Q: The target is an Enterococcus flavodoxin domain-containing protein: MLIYDSKKGGTKEIVQLIADQLKQSVNIFPVDDVQLADHLSDAAQLVFCAPAYAGQLRKPARQFLKKYESAFKEKELYLVNTGIQFDQEKVDVQLENIFPKALYKHAKLTIFAGTITRLEKMNFFERMILKKIFKDENIPFDTHHPYKKINQENIQFLVDKLNSENVYSR

The starting nanobody, numbered sequentially along its chain, is: QVQLVESGGGLVRPGGSLRLSCAASGSVFLIGAMGWYRQAPGKQRELVARILSDGLTNYADSVKGRFTISRDNAKNAVYLQMNSLKPEDTAVYYCNAQLEFVDGYDYWGQGTQVTVSS

This is the structural model for those sequences.
Amino acid sequence: MLIYDSKKGGTKEIVQLIADQLKQSVNIFPVDDVQLADHLSDAAQLVFCAPAYAGQLRKPARQFLKKYESAFKEKELYLVNTGIQFDQEKVDVQLENIFPKALYKHAKLTIFAGTITRLEKMNFFERMILKKIFKDENIPFDTHHPYKKINQENIQFLVDKLNSENVYSR
Amino acid sequence: QVQLVESGGGLVRPGGSLRLSCAASGSVFLIGAMGWYRQAPGKQRELVARILSDGLTNYADSVKGRFTISRDNAKNAVYLQMNSLKPEDTAVYYCNAQLEFVDGYDYWGQGTQVTVSS
């Protein structure tokens, strides 16, 4: 079972990219899906994927994890963080701090997956700031293609663990 | 472009109180968190308190129960109420703003001195 929180769709695309590499069919739910609770008891493996904004999970993701912490601790759990990050030292600290401590300690793996960001879906102010940041980082600002900085090594490690553990989550 | 202006620092006796203010201007719609860091001479800058746009707060352990952060979203301002001040609180206090959608690109104020001394 893959559960995600996504503001602009980039995290949803990363979840689909992970799901496409799994040997078995998997159910995918956003955190606000009203049917999610009905399927959670049947799942043996959980992957939770969420972006960080200002060094924290979004409120829907935080509320969801708080509500389902006990249920998640009874499952084989994998945690995935997404986002635009230019400070690699902050990534490791962020992974340790954005998830509830009990779930972070329980999870079999916690990774940073990077980003898929569709620049055309950003508002005017977001694009102006991001354009300046990309210039400072020597990254082309191209609205015709999504900005992709995916940590393929981390995603592959997750996929390999999920495929080797191959427990049906239905 | 975000600009941060701090005020409210000064000299106070131990056990006293101060209230710091920080006003943000410019592209304020993109700020996901605001807060206060402090730096004493010869020490690294450390988090004091921060508040997200949804009201989530984080405090350093050394200030819990003594300091209170609050946010006025209409004014794009944050306030730090500092009670029961100790000499160890002596530092330059910096306002900080963090972007919602990108990590590693923060905005900083110029700092305001807080001195706690007899």

A: All structures and binding effects here are computed estimates that only experiments could confirm.

Q: The first trial is L52V/D103F in the binder. What happens?

A: The ranking is essentially unchanged, so neither substitution is kept. In CDR2, valine only grazes target Q56, which leucine packed against. In CDR3, phenylalanine retains the backbone hydrogen bond to target I84, adds one to F86, and lies against Q85, K90 and Q94. Gains and losses may cancel.

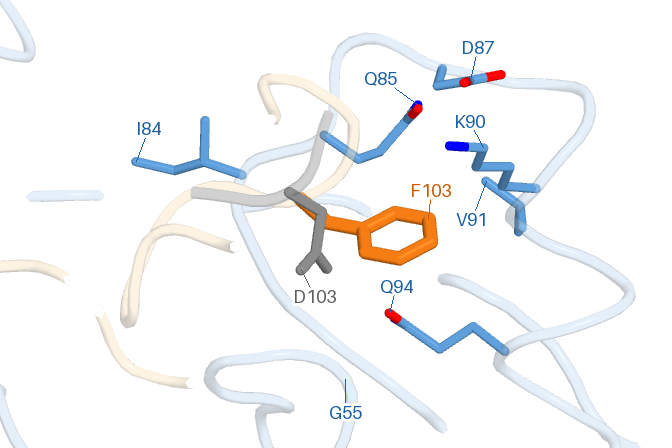
D103F near target I84, Q85, K90 and Q94, with the old side chain gray, the new one orange and target residues blue. The close-ups each come from a single predicted structure, whose polar contacts are dashed; the text goes by what most predictions agree on, which may be fewer bonds.

Q: What about V102S in CDR3?

A: It ranks far worse and is dropped. Valine sits against the target's hydrophobic I84, F86 and I133; with small, polar serine, no reliable binding pose emerges. That patch probably needs a nonpolar partner.

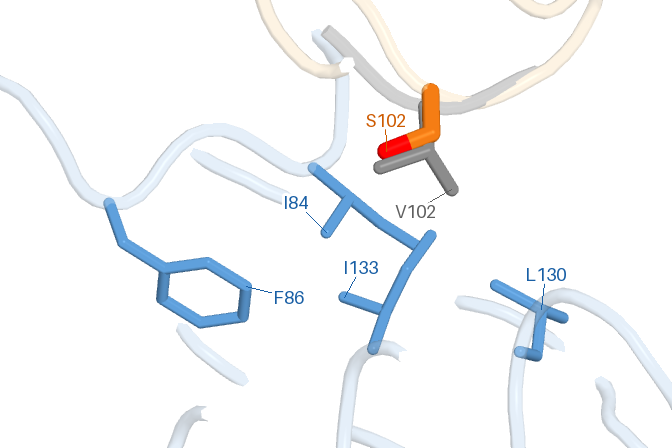
V102S beside target I84, F86, L130 and I133.

Q: And F101E/D106S, also in CDR3?

A: The pair comes out behind in the prediction and is discarded. Phenylalanine packed against target M122, E126, I129 and L130. Glutamate trades that for a salt bridge to target K8 and sits near the like-charged E126, plausibly a poor exchange. Neither residue at binder position 106 makes a lasting contact.

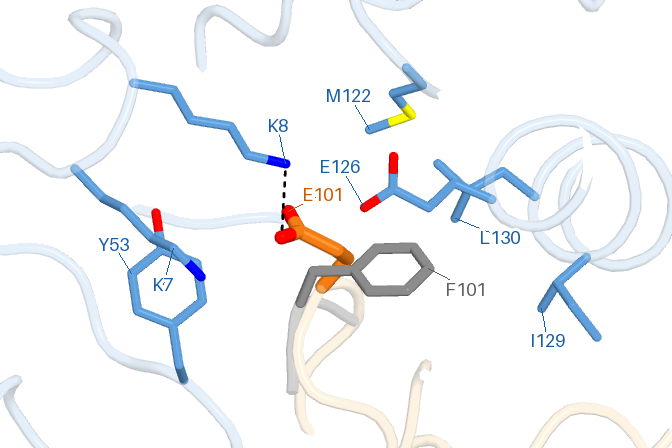
F101E among target K8, M122, E126, I129 and L130.

Q: How does L99P do?

A: The modelled interface improves greatly, making this the working design. The CDR3 contact moves from target I129 to I133. Binder F29, in CDR1, gains packing on target M128 and I129, and binder D103 hydrogen-bonds to target Q94, though some packing elsewhere is lost. Proline restricts the backbone and may hold the loop in a favorable shape.

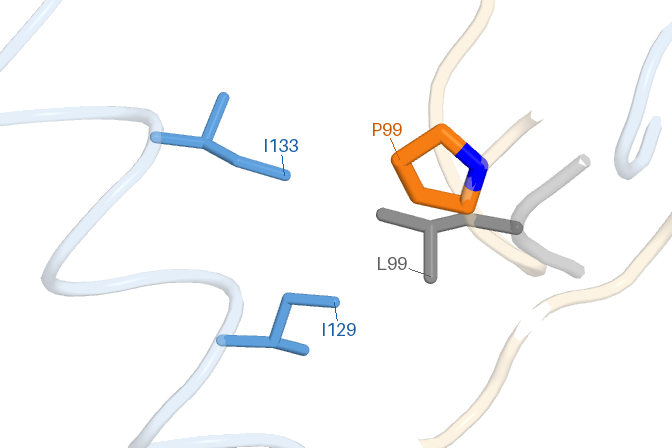
L99P with target I129 and I133.

Q: What does G104Y do?

A: Computed binding goes down sharply, so glycine stays. Its backbone hydrogen-bonded to target Q85, whereas tyrosine reaches target F86, I133 and E137. However, binder P99 loses target I133, and binder E100 loses its backbone bond to target A54. The ring seems to crowd its CDR3 neighbors out of place.

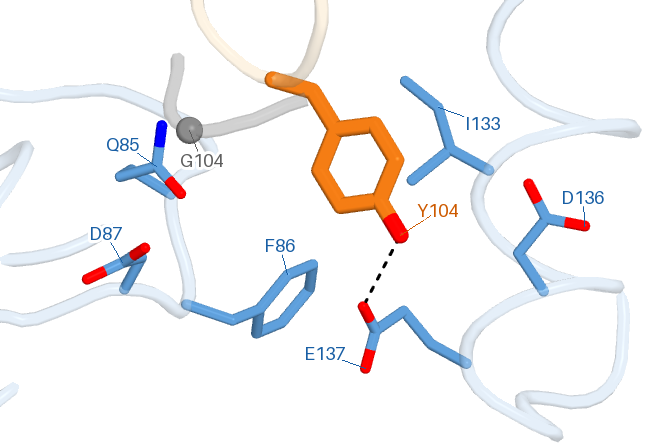
G104Y near target Q85, F86, I133 and E137.

Q: How does V102T compare?

A: It ranks far lower, with no dependable pose, and valine remains. Threonine has nearly valine's shape but replaces a methyl with a hydroxyl. Together with the serine result, this suggests that the pocket at target I84 and F86 tolerates polarity poorly.

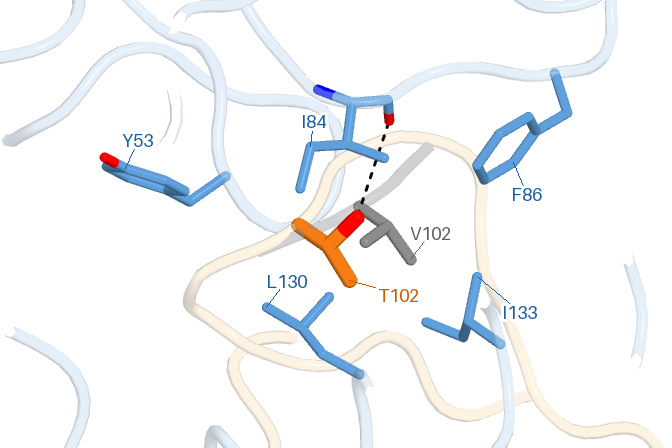
V102T beside target I84, F86 and I133.

Q: What follows from E100I?

A: The prediction holds level, and the working design stands. Glutamate had a salt bridge to target K7 and a backbone bond to A54; isoleucine only brushes target Y53 and A54. Those bonds appear dispensable, or are offset as binder L30 regains target I129.

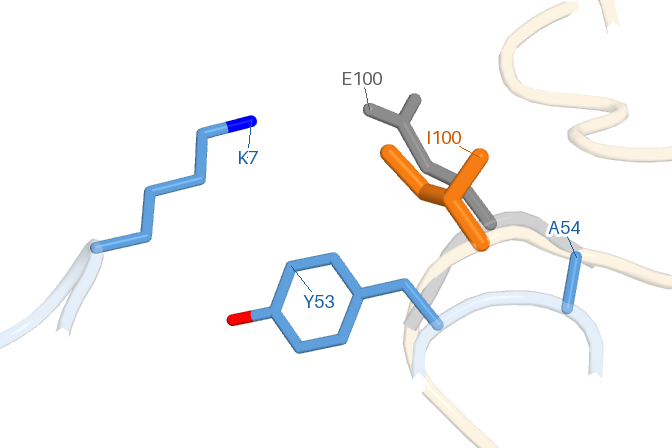
E100I with target K7, Y53 and A54.

Q: And L30Y/L52R?

A: The pair ranks about the same and is not adopted. In CDR1, leucine touched target F125 and E126, while tyrosine covers F125, M128 and I129. Arginine scarcely reaches target Q56. The pose shifts, adding framework contacts but costing binder F29 some packing, which blurs each substitution's effect.

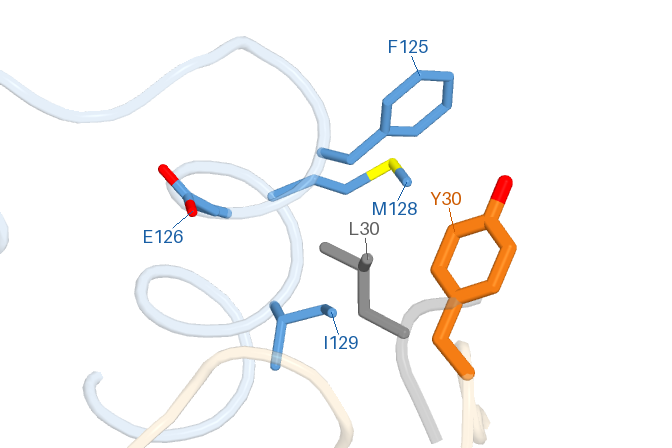
L30Y against target F125, E126, M128 and I129.

Q: What happens with F101Y/D103N?

A: It comes out ahead in the prediction and becomes the working design. Tyrosine gives up target L130 but packs on K7, Y53 and E126, hydrogen-bonding to both charged residues. Asparagine keeps the bonds to the backbone of target G55, I84 and F86, and adds A52. Both new side chains can donate hydrogen bonds, which may help, though this trial cannot divide the credit.

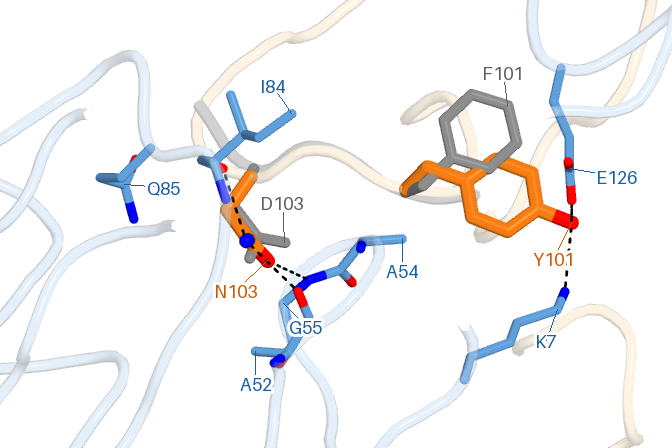
F101Y/D103N with target K7, A52, G55, I84 and E126.

Q: How about N103D/D106S?

A: The modelled interface deteriorates badly, and both are rejected. Aspartate loses the bonds to the backbone of target A52 and F86, though it gains bonds to A54 and Q94. Serine removes the salt bridge that binder D106 now makes with target K90. Either loss could matter.

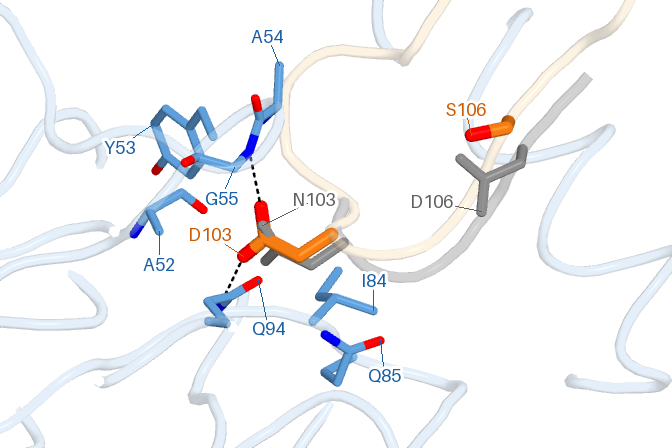
N103D/D106S, with target A52, G55, I84 and Q94 drawn.

Q: What is the result of L56K/Y101S?

A: It ranks far worse, yields no trustworthy pose, and is set aside. Lysine puts a positive charge where the CDR2 leucine packed against target Q56 and positively charged R62. Serine removes the ring that met target K7, Y53 and E126. Both are plausible causes.

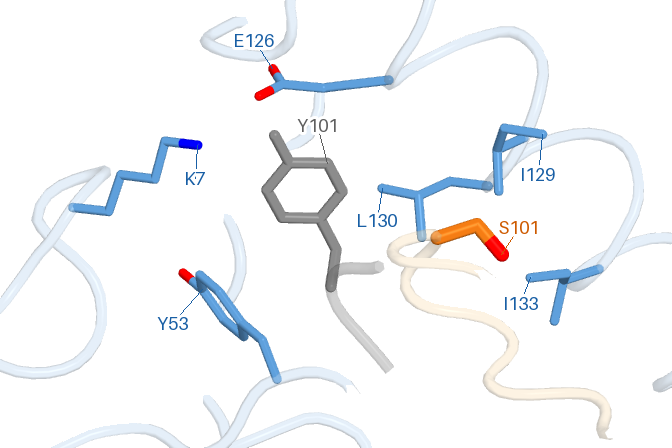
Y101S, overlaid on the earlier design's pose, near target K7, Y53 and E126.

Q: And N103D alone?

A: Computed binding goes down, so asparagine stays. Aspartate bonds to the backbone of target A54 and G55 but loses the A52 bond and Q85 packing. Unlike asparagine, its side chain cannot donate to backbone carbonyls, which may explain the preference. The steeper fall with D106S included suggests that the salt bridge to target K90 also contributes.

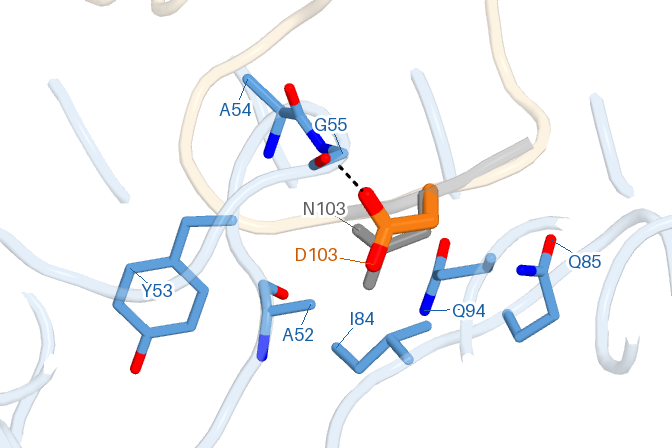
N103D among target A52, A54, G55, I84 and Q85.

Q: How does L56F/N103L fare?

A: It falls far behind in the prediction and is not kept. Phenylalanine meets the same target residues as before, Q56 and R62. Leucine at 103 packs on target Q85, K90, V91 and Q94, but of asparagine's hydrogen bonds only the backbone link to I84 survives. That lost network is the likelier cause, although the substitutions are not separated.

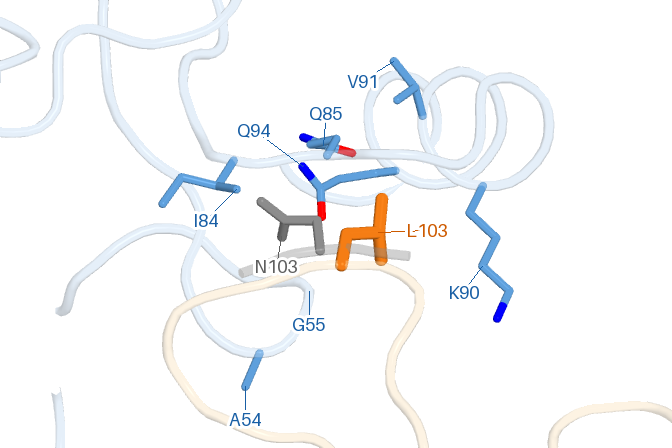
N103L near target I84, Q85, K90, V91 and Q94.

Q: What about Y105N?

A: The design ranks lower, and tyrosine is retained. Its ring spanned target F86, I133 and E137, with a hydrogen bond to D136. Asparagine bonds to target E137 but packs only on F86, and CDR1 loses contacts too. A large ring seems better suited to this partly hydrophobic surface.

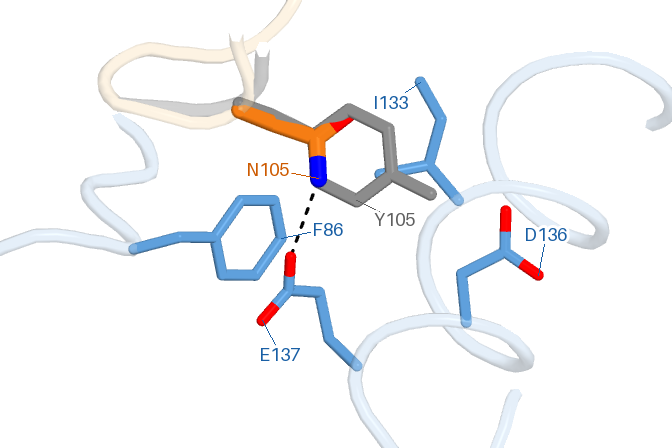
Y105N with target F86, I133, D136 and E137.

Q: What does L52Q/Q98L change?

A: Computed binding holds roughly steady, so neither is carried forward. Glutamine at 52 still touches target Q56 and gains a bond to the backbone of target A54, while binder R50 loses its own, perhaps an even swap. Leucine at 98 rests on target A54 as glutamine did.

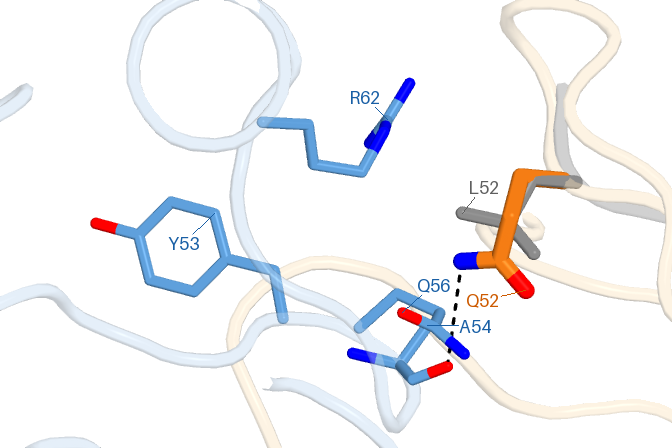
L52Q beside target A54 and Q56.

Q: And F29K/G104T?

A: The pair ranks far lower and is dropped. Phenylalanine covered target F125, M128 and I129; lysine retains only F125. Threonine contacts target Q85, D87 and K90, but neighboring binder N103 loses its backbone bond to target F86. Reduced hydrophobic packing, a disturbed loop, or both could be responsible.

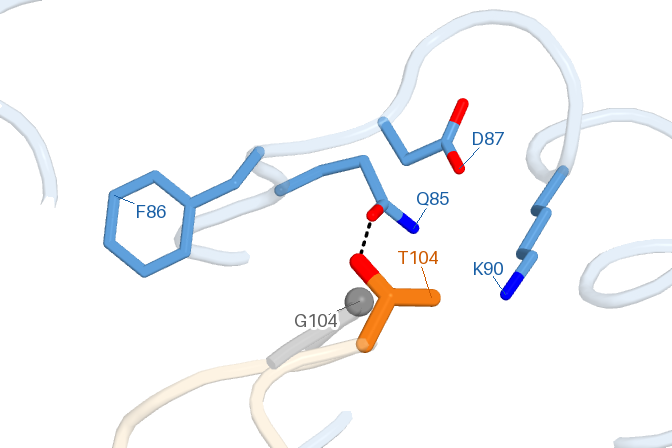
G104T near target Q85, F86, D87 and K90.

Q: How does L56I/D106E turn out?

A: The modelled interface deteriorates, leaving the working design as it is. Isoleucine loses target Q56 and hardly reaches R62. Glutamate preserves the salt bridge to target K90, but binder Y101 loses target K7. Even conservative substitutions appear able to upset the fit, though which one does is unclear.

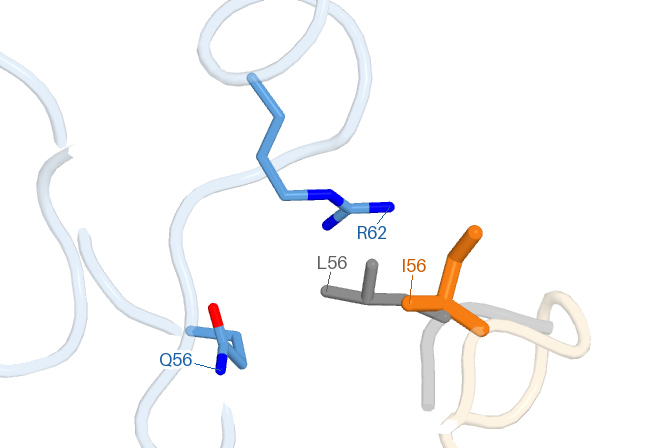
L56I with target Q56 and R62.

Q: What happens with P99L?

A: It ranks worse, so proline stays. Leucine also packs on target I133 and adds a backbone bond to A54, but binder F29, L30 and Y101 lose target M128, F125 and K7, respectively. This fits the idea that proline helps by shaping the loop.

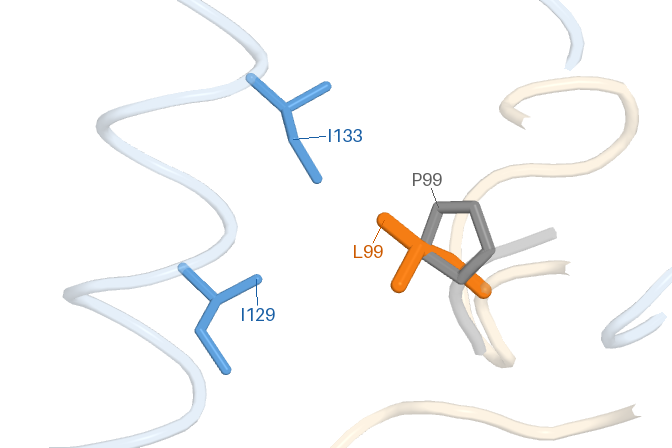
P99L with target I129 and I133.

Q: Which design is best overall?

A: The one carrying L99P/F101Y/D103N, which ranks far better than the start and has a confidently predicted interface: QVQLVESGGGLVRPGGSLRLSCAASGSVFLIGAMGWYRQAPGKQRELVARILSDGLTNYADSVKGRFTISRDNAKNAVYLQMNSLKPEDTAVYYCNAQPEYVNGYDYWGQGTQVTVSS

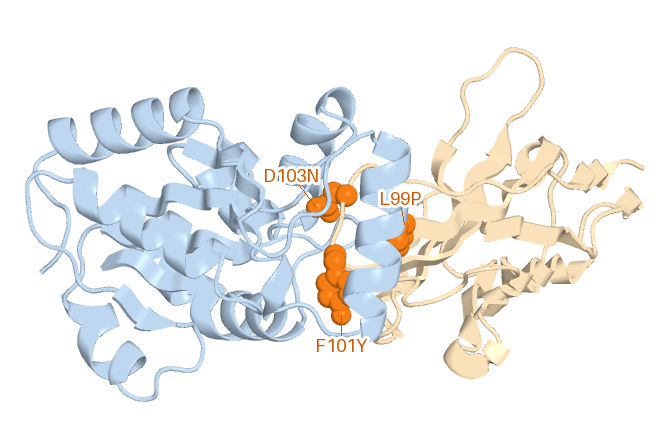
The final complex, with the target pale blue, the binder pale orange and side chains that differ from the start as orange spheres.

Q: What does this target want from a binder?

A: The predictions favor an interface led by CDR3: proline at 99, nonpolar valine at 102 against target I84, F86 and I133, and asparagine at 103 bonding to the target backbone around A52, G55 and I84. They also favor glycine at 104, tyrosine at 105 over target F86 and I133, and probably aspartate at 106 facing target K90.

On evidence from paired substitutions only, they lean toward an aromatic ring at binder position 101 near target K7, Y53 and E126, phenylalanine at 29 on target F125, M128 and I129, and leucine at 56 against target Q56 and R62. Binder positions 52 and 100 look more tolerant.

The substitutions to avoid are those that make 102 polar, add bulk at 104, shrink the rings at 101 or 105, or give up asparagine's hydrogen bonds at 103. New contacts are not expected to help when they displace the ones the loop already makes.